The nanobody in this study covers a largely helical surface of a DUF982 domain-containing protein from Labrys, where leucine and methionine side chains lie among acidic and other polar residues. All structures and binding effects described here are computed predictions that only experiments could confirm.

The target sequence is: MSTIPFHHPVSFRLGKGRVVVVRSVQEALDFLDNRWPEVGDDLYIAARSACLEALMDPGKAKAARYAFIDALGEAGLEPAFEFGFMAAMANSSRHRMSS

The starting nanobody sequence is: QVQLVESGGGLVQAGGSLRLSCAASGSISSFNAMGWYRQAPGKERELVAAIFNDGLTFYADSVKGRFTISRDNAKNTVYLQMNSLKPEDTAVYYCNFLNIIKSPGSISLTQYWGKGTPVTVSS

Here is the predicted structure of the unmutated complex.
């Protein structure tokens, strides 16, 4: 089964400033099923459902990404950016703008 | 080894109905999802409907309200009830079975495919 990538990675803090980067539907589902805090609520269920749908229909990967971000917010795992990740994105933007 | 056997395809007039069945044969402990895909000549294969072991269902927009996916857990069988059939539903229909094996820090995925059952909807 081929990896179903997100259009943009999802980054968030876990623990003492550690940043987790999730790049695919499979990685998001792995986190939801194996790394999620003890209590999942409505947005966790919706995110897991959206990721499962995207496994069967890759055209749904963008919806799964948004649902995953919403679930992170519900769990207090707010989006965050690693230093190196932000620098890489900034460099890519300058390169494209110079075209 | 899991083998999926489709049945119920055939020729039907527009507005008619067909019921597809997909039964798993061999030794099966569990499965997480089953789905129906279809491929018409010259087109990419597309998801038609999916059902998960918790009862969650998904449908392609083109079939919502006309098709119903269901399962019989005692028989390890998934059905697709196709009503109000249209010529554009003409395709080969494939059953797909997805197993998700979860371990701490890991997810393993296995897909199984049926051979396909042709459906022709005449105008």
């Amino acid at each position: 089964m081929s990896t179903i990538p997100f259009h943009h990675p999802v980054s968030f803090r876990l623990g003492k400033g550690r940043v987790v980067v999730v790049r695919s539907v499979q990685e998001a589902l792995d986190f939801l099923d194996n790394r999620w805090p003890e209590v999942g609520d409505d947005l966790y269920i919706a995110a897991r459902s959206a990721c499962l749908e995207a496994l069967m229909d890759p055209g749904k990967a963008k919806a799964a990404r948004y649902a995953f971000i919403d679930a992170l917010g519900e769990a207090g795992l707010e989006p965050a950016f690693e230093f190196g990740f932000m620098a890489a994105m900034a460099n890519s933007s300058r390169h494209r703008m110079s075209s | 080894q899991v083998q999926l056997v489709e049945s119920g395809g055939g020729l039907v007039q527009a507005g008619g109905s067909l019921r597809l069945s997909c039964a798993a044969s061999g030794s099966i402990s569990s499965f997480n999802a089953m789905g129906w895909y279809r491929q018409a000549p010259g087109k990419e294969r597309e998801l038609v409907a999916a059902i998960f072991n918790d009862g969650l269902t998904f449908y392609a927009d083109s079939v919502k309200g006309r098709f119903t996916i269901s399962r019989d857990n005692a028989k390890n069988t998934v059905y697709l009830q196709m009503n109000s059939l249209k010529p554009e539903d003409t395709a080969v229909y494939y059953c797909n079975f997805l197993n998700i094996i979860k371990s701490p820090g890991s997810i393993s995925l296995t897909q199984y495919w049926g051979k396909g059952t042709p459906v022709t909807v005449s105008s």

Residues are numbered sequentially along each chain, without an antibody numbering scheme, and belong to the nanobody unless marked as the target's. In the starting model, Ala33, Tyr37, Leu47, Ala50, Phe52 and Leu98 surround target Met56. The second binding loop, CDR2, lies against target Ser49, Leu52 and Glu53, while CDR3 reaches target Met1, Leu29, Asp30 and Leu55. Each mutant is made from the best design so far and compared with it.

The first mutant has valine in place of Ala33, tyrosine in place of Ser106 and asparagine in place of Ile107. Ala33 in CDR1 rests on target Met56; in CDR3, Ser106 grazes target Asp30 and Ile107 lies against target Leu29 and Asp30. Predicted affinity falls sharply, and the complex cannot be modelled with confidence. Crowding near the methionine or the loss of a nonpolar contact at position 107 could be responsible.

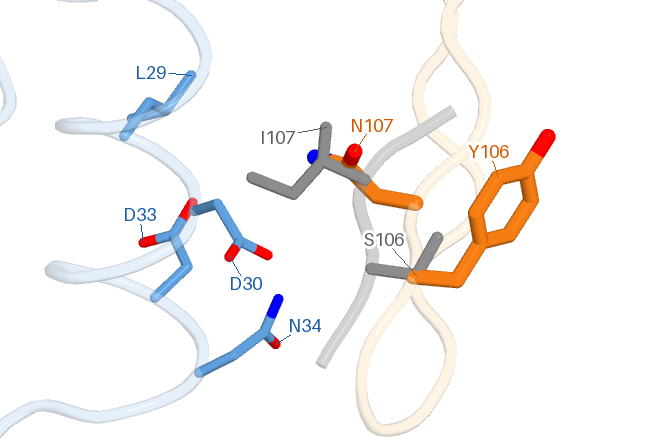
Asparagine in place of Ile107 and tyrosine in place of Ser106 are overlaid on the earlier pose near target Leu29, Asp30, Asp33 and Asn34, with old side chains gray, new ones orange and target residues blue. The close-ups each come from a single predicted structure, whose polar contacts are dashed; the text goes by what most predictions agree on, which may be fewer bonds.

The next mutant carries methionine in place of Gly35, a CDR1 residue in marginal contact with target Met56. The result is a large fall in predicted affinity, with no reliable binding orientation. Glycine has no side chain, so adding a long one probably takes space that the target methionine needs.

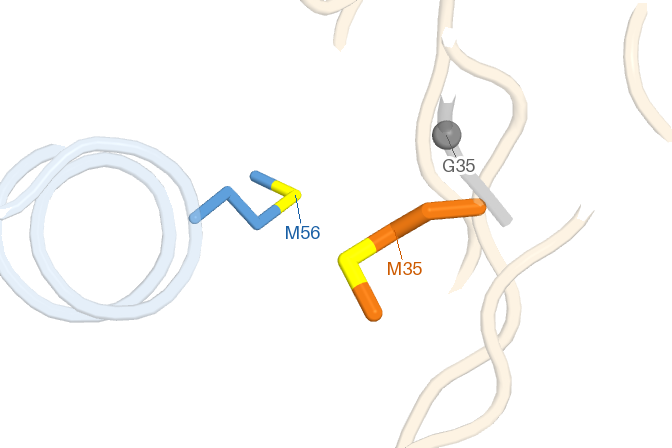
Methionine in place of Gly35 is shown beside target Met56.

Isoleucine in place of Phe52 is combined with serine in place of Lys102 and phenylalanine in place of Ser106. Phe52 in CDR2 contacts target Leu52 and Met56, whereas Lys102 and Ser106 only brush target Asp33 and Asp30, respectively. Predicted affinity falls. Ile52 keeps target Leu52 but loses target Met56, and both new CDR3 residues remain peripheral. The shorter reach of isoleucine is a plausible cause, although it is not tested alone.

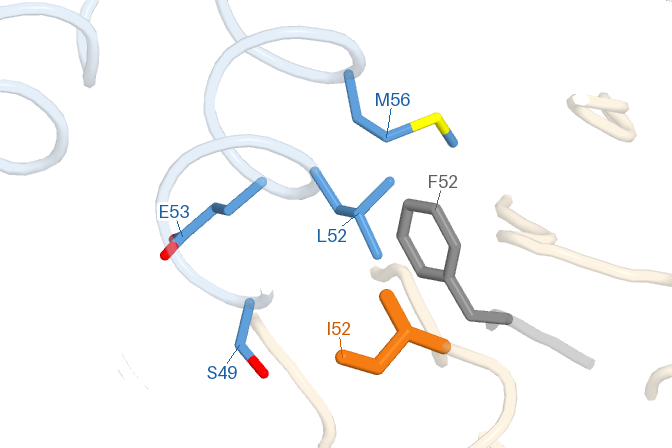
Isoleucine in place of Phe52 is shown with target Ser49, Leu52, Glu53 and Met56.

Aspartate in place of Gly35 again alters the residue that just reaches target Met56. Predicted affinity falls steeply, and no dependable complex emerges. A charge is likely costly in this nonpolar pocket, but the similar result with methionine suggests that lack of room is the shared problem.

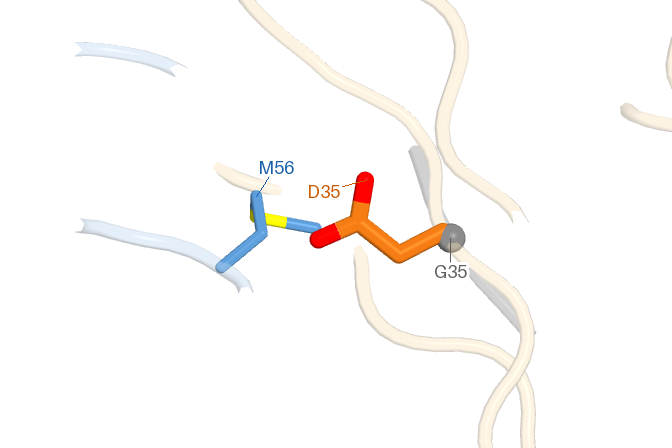
Aspartate in place of Gly35 is overlaid on the earlier pose beside target Met56.

Leucine in place of Ile107 changes the branching of the CDR3 side chain that lies on target Leu29 and Asp30. Predicted affinity rises, and this mutant becomes the best design so far. Leu107 contacts target Gln26 instead, and Leu56 in CDR2 gains a contact with target Leu52. The two isomers are similarly hydrophobic, so the benefit probably comes from shape and a small adjustment in how the nanobody sits.

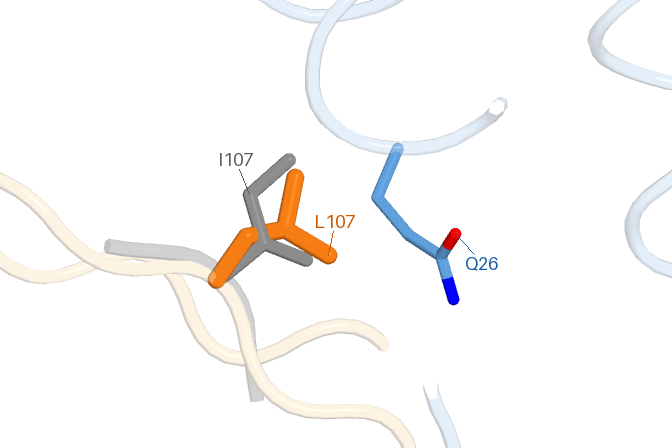
Leucine in place of Ile107 is shown near target Gln26, with the earlier nanobody overlaid on the new pose.

The following mutant has threonine in place of Asp54, isoleucine in place of Phe58 and isoleucine in place of Leu107. In the current model, Asp54 in CDR2 forms a salt bridge with target Arg48, Phe58 spans target Ser49, Leu52 and Glu53, and Leu107 meets target Gln26. Together, the substitutions make predicted affinity fall. Thr54 hardly reaches the arginine, Ile58 keeps only target Glu53, and Ala33 loses target Met56. Ile107 touches target Gln26, Leu29 and Asp30, and Leu109 gains a hydrogen bond to target Met1, backbone to backbone. The CDR2 losses may outweigh these additions, and undoing the preceding substitution may also contribute.

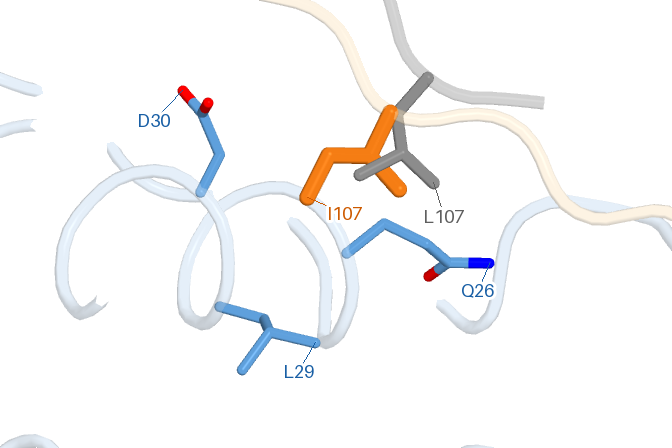
Isoleucine in place of Leu107 is shown with target Gln26, Leu29 and Asp30.

Isoleucine in place of Gly35 comes with phenylalanine in place of Leu56 and tryptophan in place of Leu98. Gly35 borders target Met56, Leu98 in CDR3 presses against that methionine, and Leu56 contacts target Ser49 and Leu52. Predicted affinity falls greatly, leaving the nanobody's placement uncertain. All three substitutions add bulk, and two of them may overfill the methionine pocket.

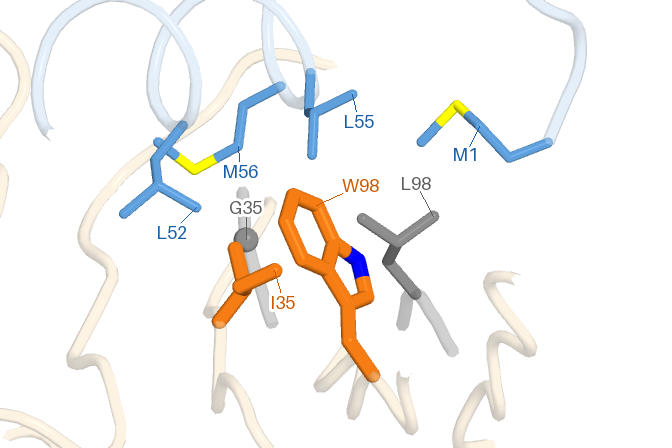
Tryptophan in place of Leu98 and isoleucine in place of Gly35 are shown with target Met1, Leu52, Leu55 and Met56.

Another mutant has tyrosine in place of Phe52, leucine in place of Phe58 and phenylalanine in place of Leu109. Phe52 touches target Leu52 and Met56, Phe58 covers target Ser49, Leu52 and Glu53, and Leu109 in CDR3 meets target Gln26. There is a steep fall in predicted affinity. The model is too uncertain to show whether the added hydroxyl, the lost ring or the larger CDR3 side chain matters most.

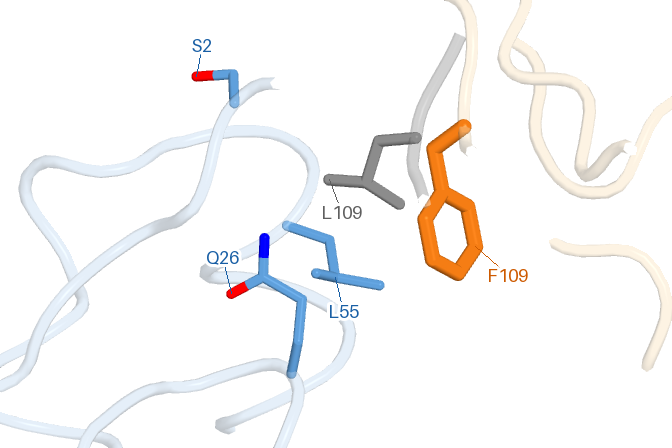
Phenylalanine in place of Leu109 is overlaid on the earlier pose near target Ser2, Gln26 and Leu55.

Serine in place of Asp54, valine in place of Phe58 and valine in place of Leu107 are tested together. The original residues supply, in turn, the salt bridge to target Arg48, the ring over target Ser49, Leu52 and Glu53, and the contact with target Gln26. Predicted affinity falls sharply, and no trustworthy arrangement is found. Shortening all three side chains may remove too much contact surface.

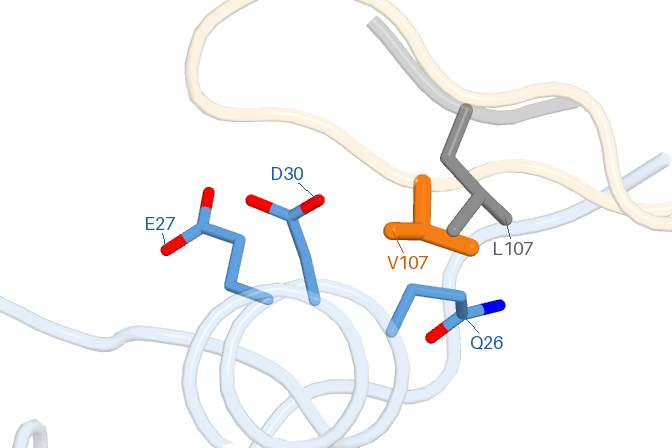
Valine in place of Leu107 is shown with target Gln26, Glu27 and Asp30.

The next combination is phenylalanine in place of Met34, valine in place of Ala50 and phenylalanine in place of Leu107. Met34 in CDR1 skims target Met56, Ala50 in CDR2 sits against it, and Leu107 contacts target Gln26. Predicted affinity rises, and all three substitutions are carried forward. Phe34 stays marginal, Val50 keeps the methionine contact, and Phe107 spreads over target Leu29, Asp30 and Asp33. Phe31 gains target Leu52 and Lys102 forms a salt bridge with target Asp33, while Ala33, Tyr37 and Leu47 lose their close packing with target Met56. Broader CDR3 coverage or a snugger fit at position 50 could explain the gain, but neither is isolated.

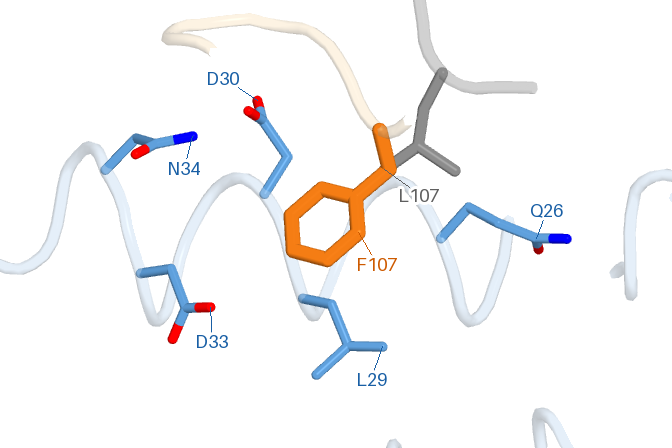
Phenylalanine in place of Leu107 is shown with target Gln26, Leu29, Asp30, Asp33 and Asn34.

This design then receives isoleucine in place of Phe58, arginine in place of Pro104 and isoleucine in place of Phe107. Phe58 lies on target Ser49 and Glu53, Pro104 in CDR3 grazes target Asn34, and Phe107 covers target Leu29, Asp30 and Asp33. A large fall in predicted affinity follows. Ile58 loses target Ser49, Ile107 loses target Asp33, and Arg104 finds no stable partner, although Tyr37 regains its packing with target Met56. Removing two rings probably thins the interface, and replacing proline may loosen the loop.

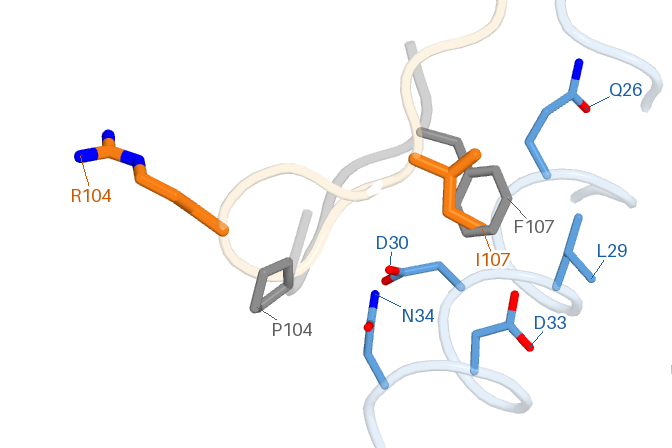
Isoleucine in place of Phe107 and arginine in place of Pro104 are shown with target Gln26, Leu29, Asp30, Asp33 and Asn34.

Isoleucine in place of Phe58, the ring on target Ser49 and Glu53, is next examined alone. Predicted affinity falls sharply. Ile58 retains only target Glu53 and Gln111 loses target Met1, while Asp54 regains its salt bridge with target Arg48. This substitution could therefore account for much of the preceding fall, perhaps because a flat ring fits the helix surface better than a branched chain.

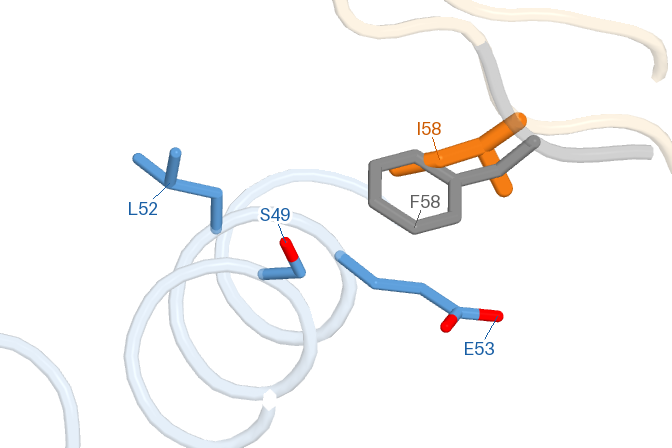
Isoleucine in place of Phe58 is shown with target Ser49, Leu52 and Glu53.

Tyrosine in place of Phe58 adds a hydroxyl to the same ring over target Ser49 and Glu53. Predicted affinity falls far below that of the best design so far, and the binding geometry becomes uncertain. An aromatic ring alone appears insufficient, possibly because the hydroxyl lacks room or a hydrogen-bonding partner.

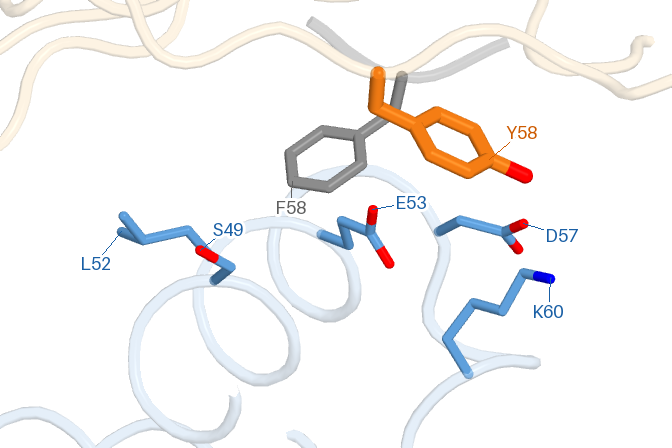
Tyrosine in place of Phe58 is shown with target Ser49, Leu52, Glu53, Asp57 and Lys60.

Valine in place of Leu56 shortens a CDR2 side chain that rests on target Leu52. The fall in predicted affinity is large. Val56 makes no persistent contact with the target, and Phe107 loses target Asp33. Leucine's extra length seems necessary to close this hydrophobic contact.

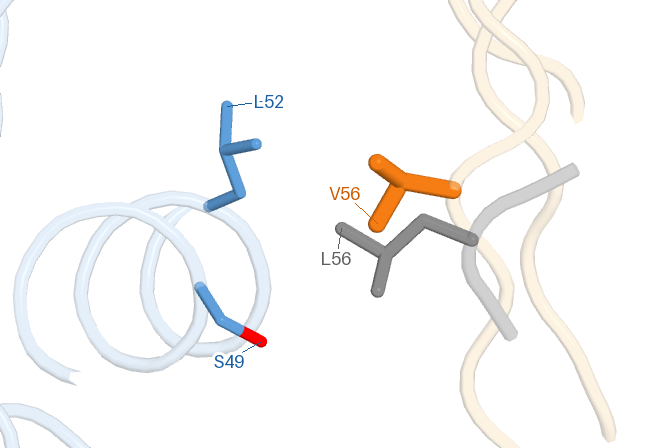
Valine in place of Leu56 is shown with target Ser49 and Leu52.

A further mutant has tryptophan in place of Phe52, leucine in place of Phe107 and isoleucine in place of Leu109. Phe52 contacts target Leu52, Phe107 covers target Leu29, Asp30 and Asp33, and Leu109 touches target Met1 and Leu55. Predicted affinity rises, making this the best design so far. Trp52 reaches both target Leu52 and Leu55, Leu107 keeps target Leu29 and Asp30, and Ile109 retains its predecessor's partners. Leu98 gains target Met1 as Gln111 loses it, and Phe58 loses target Ser49. A larger ring spanning two leucines is a reasonable explanation, though its effect cannot be separated from the other substitutions.

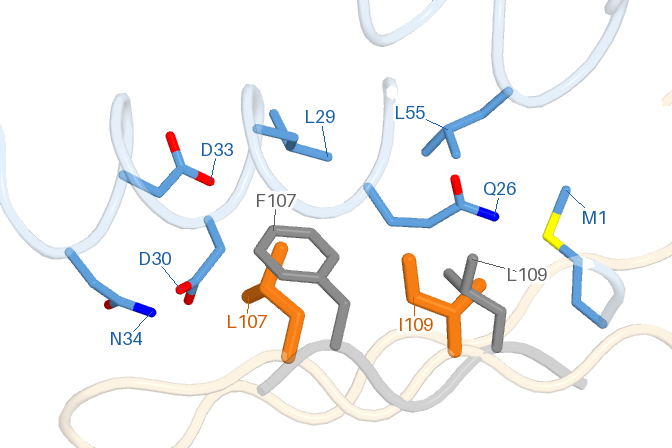
Leucine in place of Phe107 and isoleucine in place of Leu109 are shown with target residues including Met1, Leu29, Asp30, Asp33 and Leu55.

Threonine in place of Val50 is then combined with glutamate in place of Phe58 and phenylalanine in place of Ser106. Val50 sits against target Met56, Phe58 lies on target Glu53, and Ser106 makes a backbone hydrogen bond to target Asp30. Predicted affinity falls steeply, and the new contacts cannot be assigned reliably. Possible causes include a hydroxyl in the methionine pocket and repulsion between Glu58 and target Glu53.

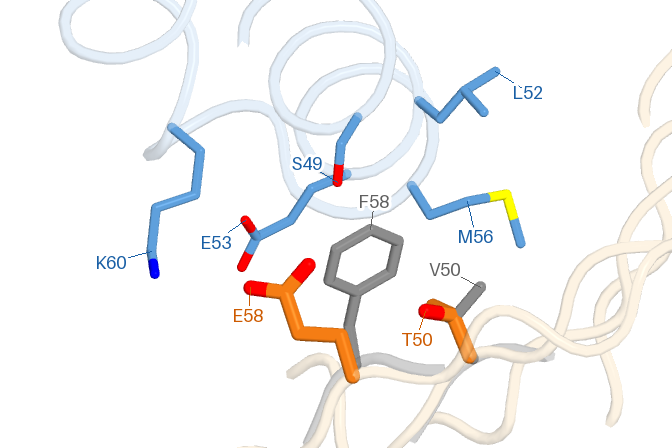
Glutamate in place of Phe58 and threonine in place of Val50 are overlaid on the earlier pose near target Ser49, Leu52, Glu53, Met56 and Lys60.

Leucine in place of Ala33 enlarges a CDR1 side chain in direct contact with target Met56. Predicted affinity falls greatly, with no well-defined complex. As at position 35, the likely reason is limited space, which also fits the earlier mutant containing Val33.

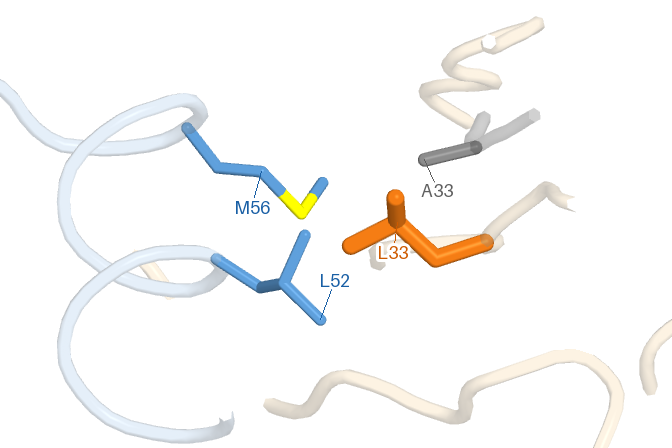
Leucine in place of Ala33 is shown with target Leu52 and Met56.

Glutamine in place of Phe58 comes with histidine in place of Gly105 and asparagine in place of Leu107. Phe58 contacts target Glu53, Gly105 in CDR3 brushes target Asp30 and Asn34, and Leu107 rests on target Leu29 and Asp30. Predicted affinity falls sharply, and the nanobody cannot be placed with confidence. The polar amides probably make poor replacements for two hydrophobic side chains, and histidine may also restrict the loop.

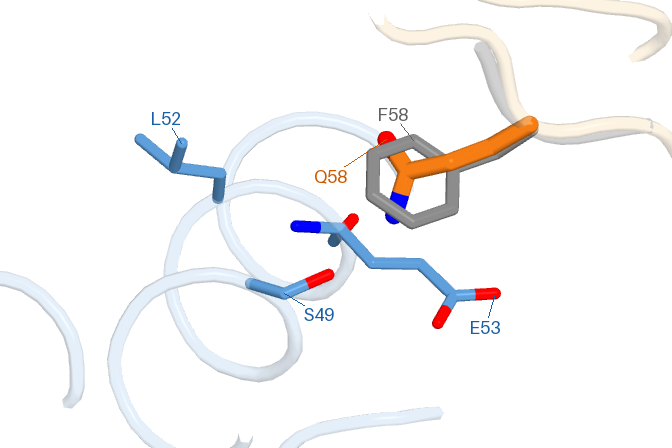
Glutamine in place of Phe58 is overlaid on the earlier pose near target Ser49, Leu52 and Glu53.

The best design overall is the mutant that introduces Trp52. It differs from the start by Phe34, Val50, Trp52, Leu107 and Ile109. Its predicted affinity is far higher than that of the starting nanobody, and its interface is modelled with moderate confidence.

Its sequence is: QVQLVESGGGLVQAGGSLRLSCAASGSISSFNAFGWYRQAPGKERELVAVIWNDGLTFYADSVKGRFTISRDNAKNTVYLQMNSLKPEDTAVYYCNFLNIIKSPGSLSITQYWGKGTPVTVSS

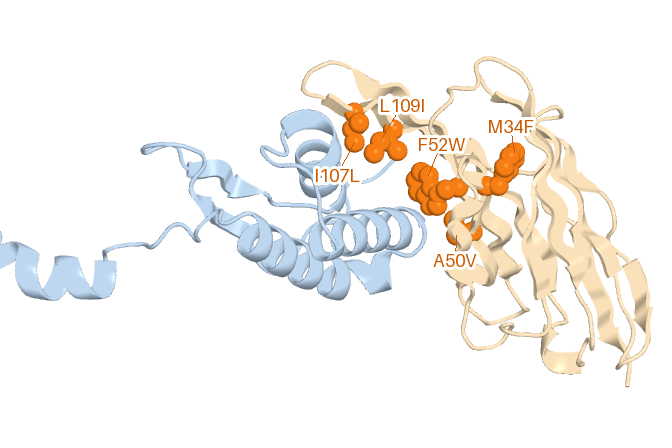
The whole final complex is shown with the target in pale blue, the nanobody in pale orange and the side chains that differ from the start as orange spheres.

For this target, the predictions favor a close-fitting nonpolar pocket around target Met56, lined by Ala33, Val50, Leu98 and the framework residue Tyr37, which also hydrogen-bonds to the methionine's backbone. Positions 33 and 35 are best kept as alanine and glycine. Along the adjoining helix, the favored design places Phe31, Trp52 and Leu56 on target Leu52, extends Trp52 to target Leu55 and lays Phe58 on target Glu53. Every mutant that replaces Phe58 has lower predicted affinity, including those with only isoleucine or tyrosine at that position.

In CDR3, the predictions favor hydrophobic side chains at position 107, over target Leu29 and Asp30, and at position 109, against target Met1 and Leu55. Leucine in place of Ile107 is the only gain shown by a single substitution, so Phe34, Val50, Trp52 and Ile109 are supported only in combination. The clearest things to avoid are added bulk or charge at position 35, a larger side chain at position 33, a shorter one at position 56 and the loss of Phe58. Polar residues at positions 50 and 107 also look unfavorable, although they appear only alongside other substitutions.